Biochemist: The target is an outer membrane protein with a beta-barrel domain, from Umboniibacter: MIWRTLLLAIGLALPLAASAENQFRIGGEFTLAREADNVFGDSTAVQAQFVGEYVFNQTIGINIELGEYVNSSDDFDLDVRARLVQSFATLYLPVNDDLRFYGGAGYYWMNDIDLCDADNCIDLDDFSSSDYALQGGIEFSDFDGWAFAVEYEGLRGKDDFENSIGFRFGYAF

The starting design is a 66-residue minibinder: SMSFFEFVKFIYKIPFFVRQKKKEFGEENKEKIYEEAIKFLDELVKENGIEEYKDLFRKIIKFFVQ

Where does it sit?

Structural biologist: Binder helix 1 lies across target strand residues such as Y69, N71, V80 and M110, reaching loop residues F40, F76 and F127. Helix 3 meets the target around L115, I122 and L124. All structures and binding changes here are computed, and none is confirmed by measurement. Each candidate is made from, and compared with, the best design so far, called the reference.

Biochemist: The first candidate combines F4V and F64L. What happens?

Structural biologist: Binder F4, in helix 1, nestles among target Y69, A82, M110, I113 and F127, while F64, in helix 3, touches target L78 and L115. Predicted binding is weaker. V4 keeps a backbone hydrogen bond to target S129 but loses Y69 and A82, and L64 loses target L115. Thinner hydrophobic coverage may be responsible, though neither edit can be blamed alone.

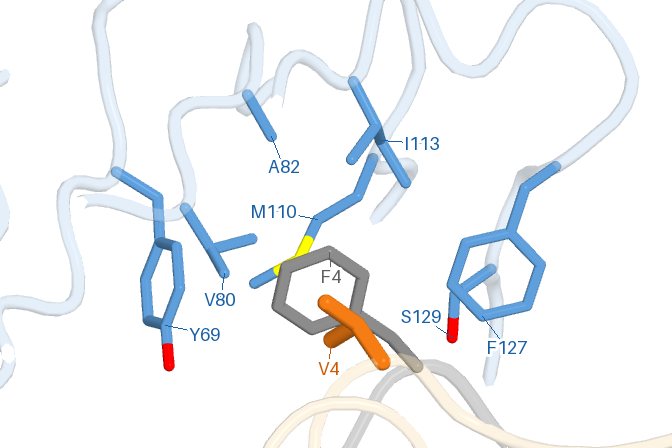
F4V near target Y69, M110 and F127, with the old side chain gray, the new one orange and target residues blue. Throughout, dashed lines are the polar contacts of just the one model drawn; a bond that most other predictions lack is treated as absent in the text.

Biochemist: What about K9R, where the helix 1 lysine forms a salt bridge with target E35?

Structural biologist: Computed binding stays about level. The arginine pairs with target D160 instead, so one salt bridge probably just replaces another.

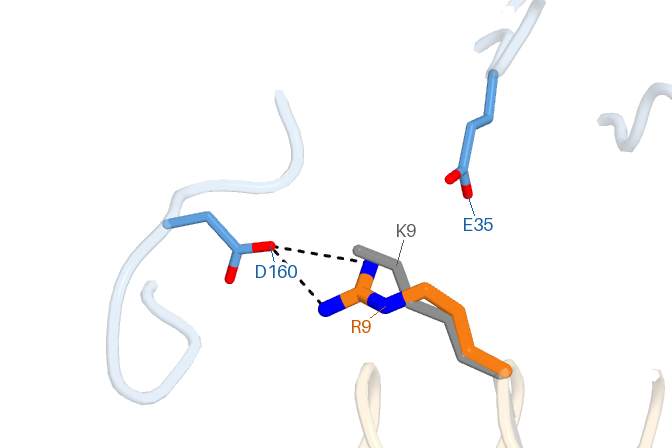
K9R with target E35 and D160.

Biochemist: In helix 3, K59 hydrogen-bonds to the backbone of target D123. How does K59F fare?

Structural biologist: It is far less likely to bind, by the model. The binder cannot be placed reliably, so its new contacts are unknown. Phenylalanine's side chain cannot donate that hydrogen bond and carries no charge, and either loss could matter beside an acidic stretch of the target.

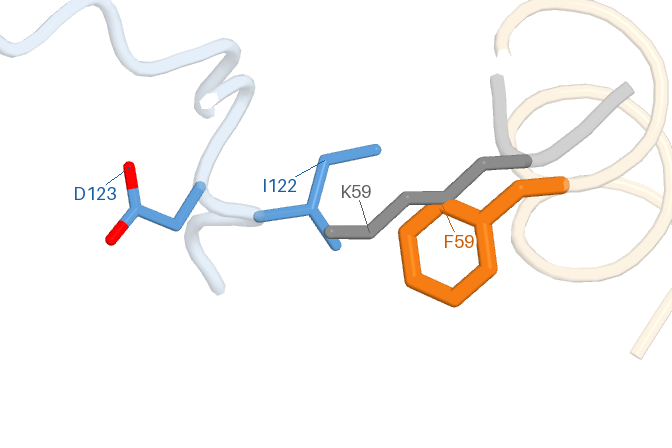
K59F with target I122 and D123.

Biochemist: And F5I together with V8F, both in helix 1?

Structural biologist: F5 rests against target Y69, M110, L155, R156 and E162, and V8 against target N71 and V80. The modelled interface deteriorates. I5 shifts toward target G157, D160 and F161, while F8 takes over target Y69 and M110, and binder F4 rearranges too. The new ring may crowd its neighbours, but the two effects are not separated.

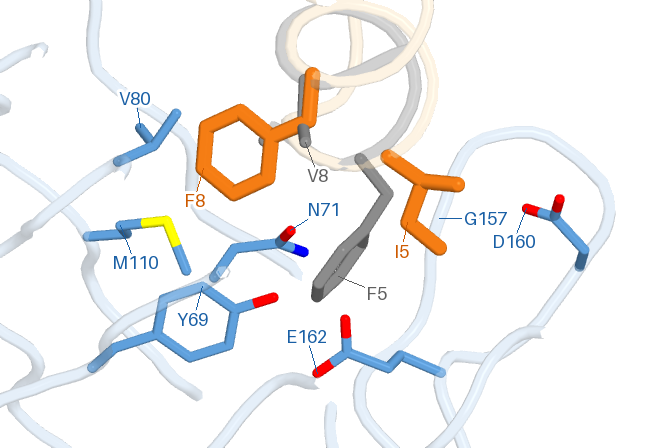
F5I and V8F among target Y69, N71, V80, M110 and E162.

Biochemist: L56A shortens a helix 3 leucine that touches target L124. What follows?

Structural biologist: Computed binding goes down sharply, and the starting design remains the reference. Alanine makes no lasting contact with the target. The leucine's bulk probably helps seat helix 3 against this loop, and may support the binder's own fold too.

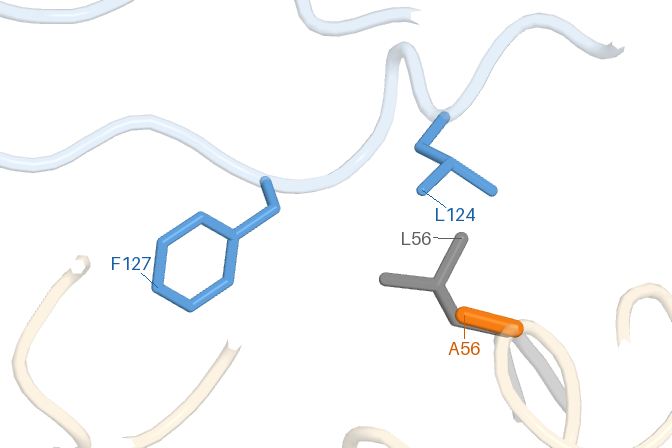
L56A beside target L124 and F127.

Biochemist: What do F7L and F16G do as a pair?

Structural biologist: Both lie in helix 1, F7 against target I113, L124 and F127, and F16 against target V39, F40 and F76. Predicted binding is stronger, and this candidate becomes the reference. L7 retains only target F127, G16 merely grazes target F76, and binder R19 loses its hydrogen bond to the target D75 backbone. Binder L56 now reaches F127 as well. Smaller side chains may let the helices settle better, but the contacts, mostly losses, do not explain the gain or say which edit brings it.

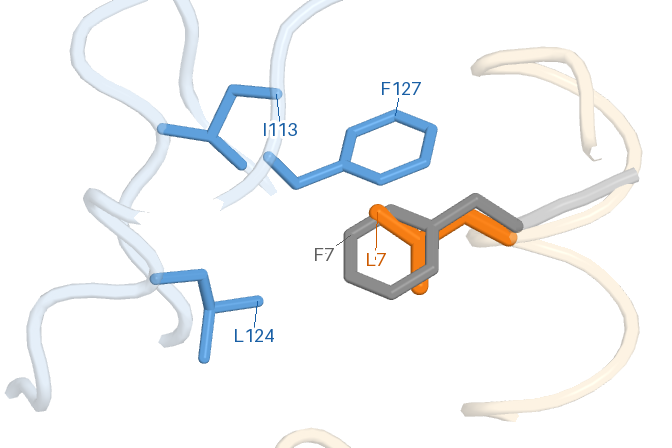
F7L with target I113, L124 and F127.

Biochemist: Binder P15 contacts target F76 and L78. What does P15A do?

Structural biologist: The modelled interface improves, so the reference now carries F7L, P15A and F16G. A15 touches only target F76, but binder Y12 gains that ring too, and R19 recovers its bond to target D75. Proline lacks the amide hydrogen needed for helical hydrogen bonding, so replacing it plausibly lets helix 1 position its neighbours better.

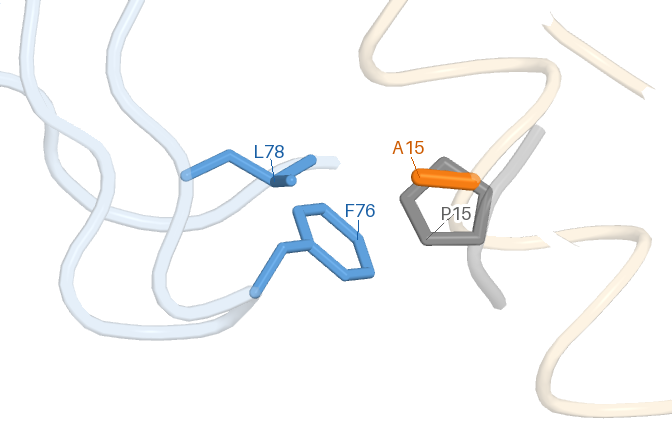
P15A beside target F76 and L78.

Biochemist: Suppose F4V is made alone on this reference, where F4 touches its earlier partners plus target V80.

Structural biologist: Predicted binding is essentially unchanged. Valine holds on to target M110 and F127 and the backbone bond to S129, which apparently suffices. That casts some suspicion on F64L in the earlier pair, although the background differs.

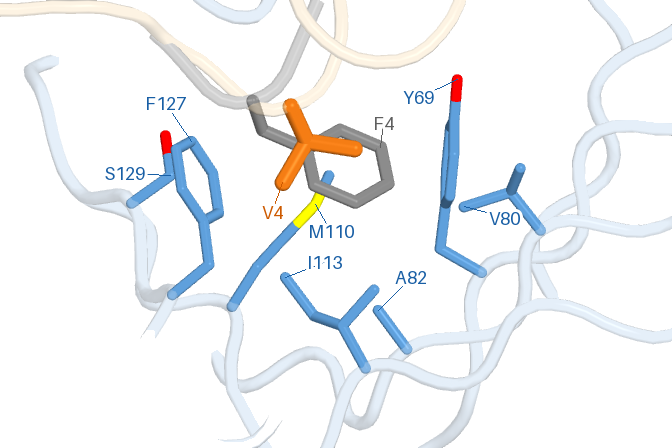
F4V among target Y69, V80, M110, F127 and S129.

Biochemist: How about A15Y with G16F? The alanine touches target F76, and the glycine hardly does.

Structural biologist: The model sees little difference. Y15 reaches target F76 and L78, and F16 regains target V39 and F40, but binder Y12 and R19 lose their hydrogen bonds to the target backbone. Added packing and lost polar contacts may cancel.

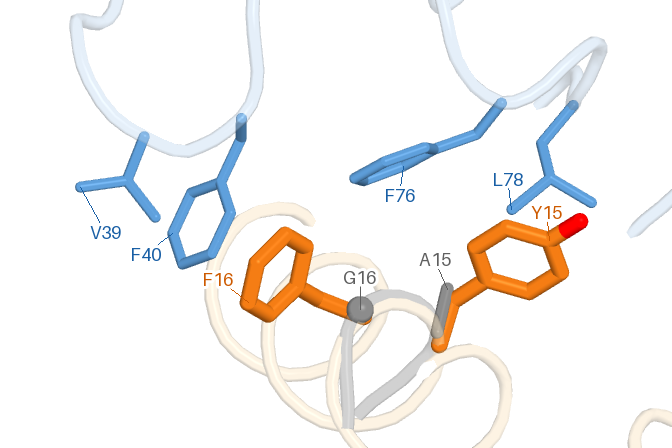
A15Y and G16F with target V39, F40, F76 and L78.

Biochemist: E6, early in helix 1, forms a salt bridge with target K158. What comes of E6Y?

Structural biologist: Expected affinity is about the same. Tyrosine still lies along target K158 and hydrogen-bonds to D159, perhaps compensating for the missing charge pair.

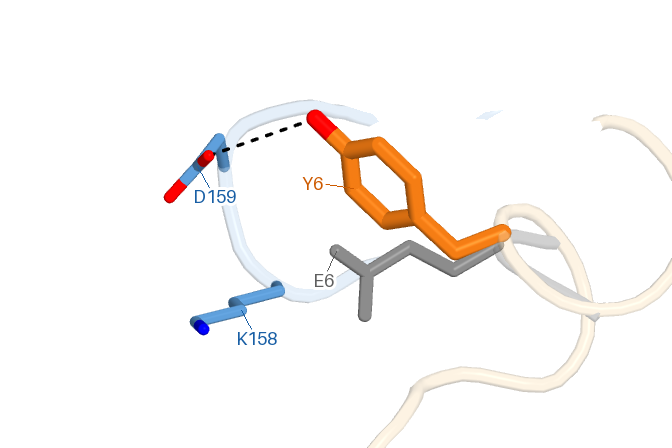
E6Y with target K158 and D159.

Biochemist: Take F5Y with K59R. F5 sits in the patch around target Y69 and L155, and K59 bonds to target D123.

Structural biologist: This pair is expected to reduce affinity. Y5 leaves the patch, hydrogen-bonding to target E35 and touching D160. R59 keeps the backbone bond and adds a salt bridge to target D126, while binder F4 loses target F127. The hydroxyl may draw the ring toward polar partners and disturb nearby packing, but the arginine could contribute too.

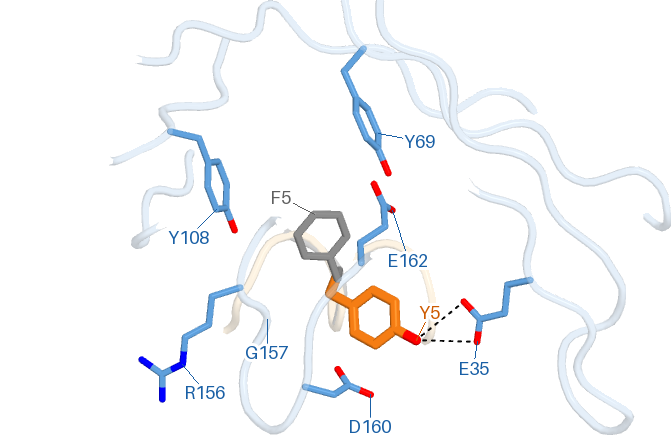
F5Y with target E35, Y69, R156 and D160.

Biochemist: And Y53M, at a binder loop residue that leans on target F127?

Structural biologist: Computed binding holds steady. Methionine touches the same ring, suggesting that a flexible hydrophobic side chain can stand in for the aromatic one.

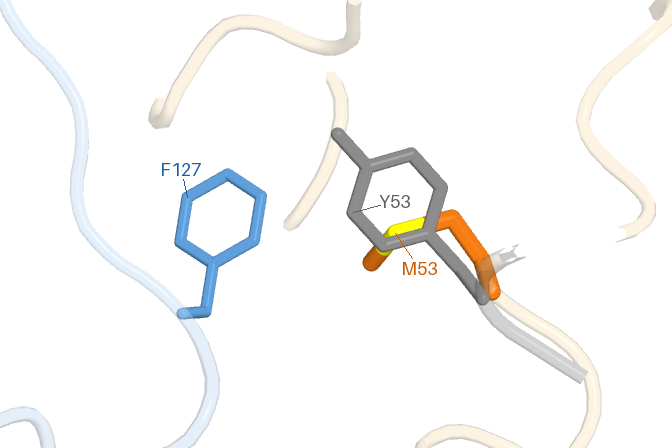
Y53M beside target F127.

Biochemist: L7 meets target F127, and A15 meets target F76. What happens with L7A and A15E?

Structural biologist: Predicted binding is much weaker. A7 still touches target F127, and E15 lies against target F76 and L78, but binder F4 loses F127 and binder L56 loses target L124. Alanine may underfill its space, and glutamate puts a charge against a greasy surface. Either or both could account for the drop.

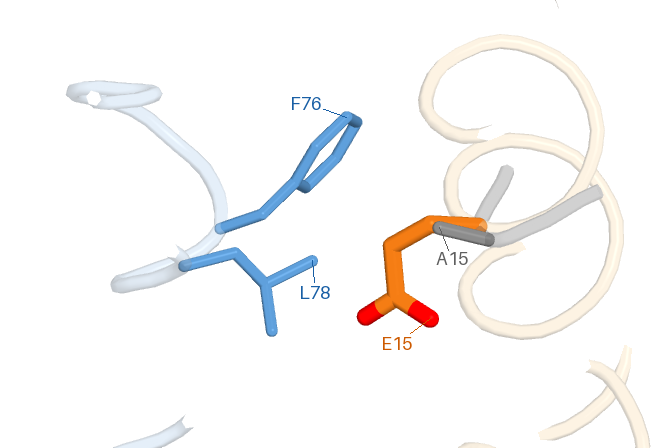
A15E with target F76 and L78.

Biochemist: What of E6D, shortening the acid that pairs with target K158?

Structural biologist: There is no appreciable change in predicted binding. Aspartate only brushes the lysine and the salt bridge is gone, so that pairing probably contributes little, as is common for charges exposed to water.

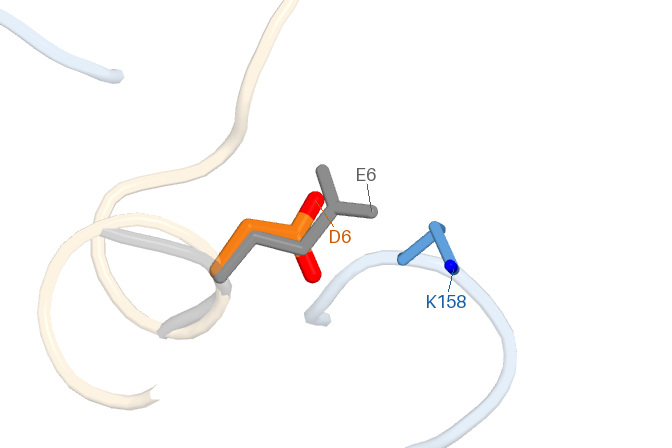
E6D beside target K158.

Biochemist: S3A comes with F64H. S3, just before helix 1, touches target G157, and F64 covers target L78 and L115.

Structural biologist: The candidate is about as likely to bind as the reference, by the model. A3 adds contact with target K158, while H64 only skims the phenylalanine's partners. Close packing at binder position 64 may be dispensable, unless the alanine offsets its loss.

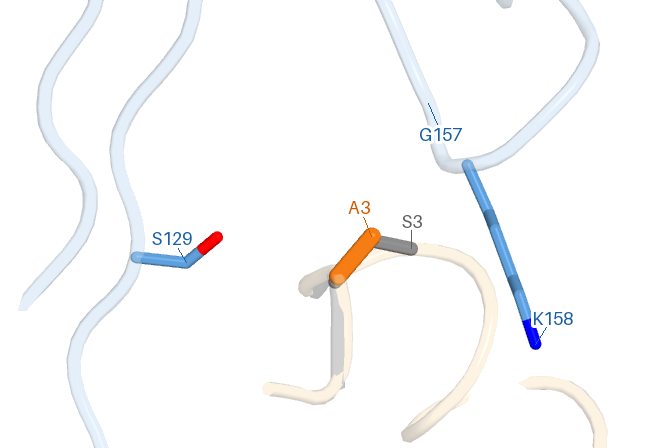
S3A with target S129, G157 and K158.

Biochemist: And R19Q plus I60V?

Structural biologist: R19 bonds to the target D75 backbone and lies against F76, while I60, in helix 3, contacts target L115 and L124. The modelled interface is comparable. Q19 loses the hydrogen bond but keeps F76, and V60 keeps both partners, which may be enough. Binder L56 also slips off target L124, so that contact alone seems unlikely to explain L56A.

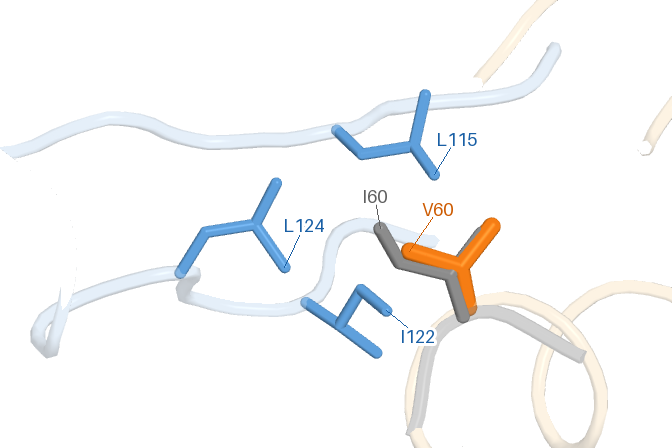
I60V among target L115, I122 and L124.

Biochemist: What about L7N with R19M, changing the residues that meet target F127 and target D75 and F76, respectively?

Structural biologist: Computed binding goes down. N7 stays by F127 and M19 by F76, but the D75 hydrogen bond disappears, binder M2 and F4 lose F127, and binder E6 approaches the like-charged target D159. Since the previous candidate tolerates losing that bond, I suspect the polar asparagine in a hydrophobic cluster, though it is not tested alone.

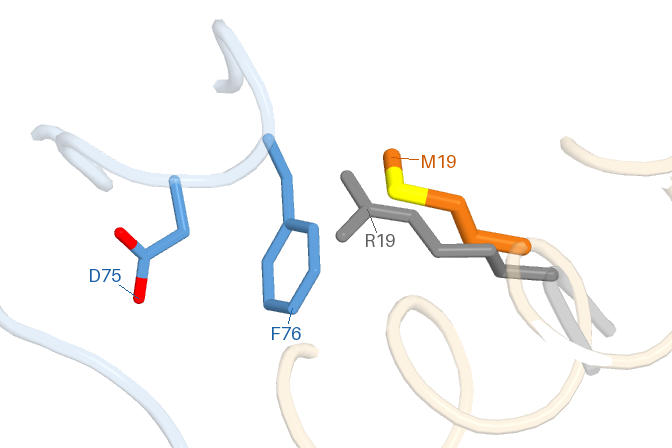
R19M with target D75 and F76.

Biochemist: How does S3F with F63I turn out?

Structural biologist: S3 adjoins target G157, and F63, in helix 3, spreads over target L115, C116, D117, N120, C121 and I122. The modelled interface deteriorates greatly. I63 retains only I122, while F3 adds target D131 and binder F4 loses target F127. A branched side chain probably cannot replace the broad ring, although bulk at position 3 may also interfere.

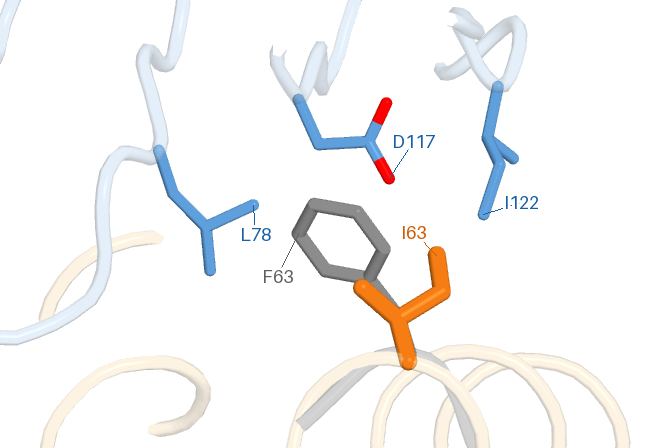
F63I with target L78, D117 and I122, the old binder laid onto the new pose.

Biochemist: And F5V alone, removing the ring that touches target Y69, M110, L155, R156 and E162?

Structural biologist: Expected affinity hardly moves. Valine contacts target L155, G157 and E162, while binder E6 gains a hydrogen bond to the target K158 backbone and binder K9 a salt bridge to target D160. These may compensate, and losing the ring seems insufficient by itself to explain the earlier candidates edited here.

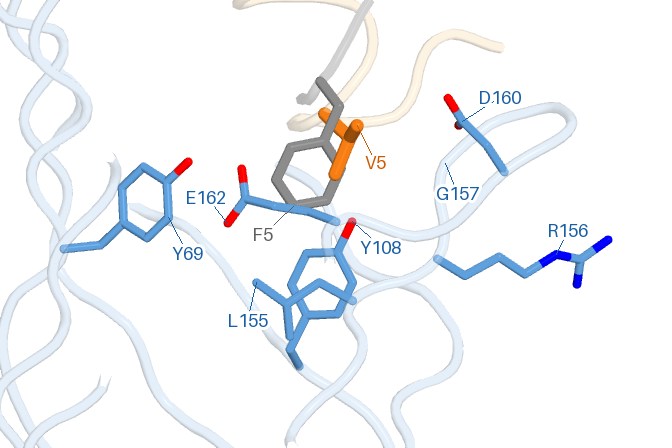
F5V among target Y69, L155, G157 and E162.

Biochemist: Which design is best overall?

Structural biologist: The one carrying F7L, P15A and F16G: SMSFFELVKFIYKIAGFVRQKKKEFGEENKEKIYEEAIKFLDELVKENGIEEYKDLFRKIIKFFVQ

Its predicted binding is far stronger than that of the starting design, and its interface is modelled with confidence.

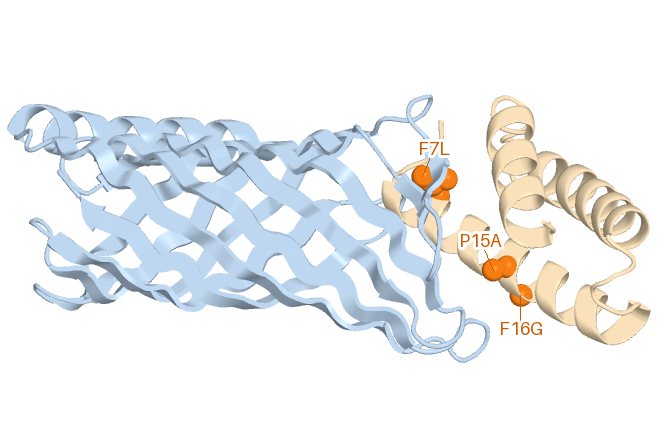
The whole final complex, with the target pale blue, the binder pale orange and the side chains that differ from the start as orange spheres.

Biochemist: So what does this target want from a binder?

Structural biologist: The predictions favor a hydrophobic face across two helices, edged with hydrogen bonds. On helix 1, they favor leucine at 7 against target F127 together with glycine at 16, and alanine over proline at 15 beside target F76. Binder Y12 hydrogen-bonds to target N71, though it is never edited. On helix 3, they favor leucine at 56 near target L124 and F127, lysine at 59 for the target D123 backbone, and probably a broad aromatic ring at 63.

Binder positions 4 and 5 make extensive contacts, yet each accepts valine, and 6, 9 and 53 tolerate the edits tried. The clearest things to avoid are alanine at 56 and phenylalanine at 59. Paired edits also warn, less certainly, against tiny or polar residues at 7, negative charge at 15, and extra bulk at 3 or 8.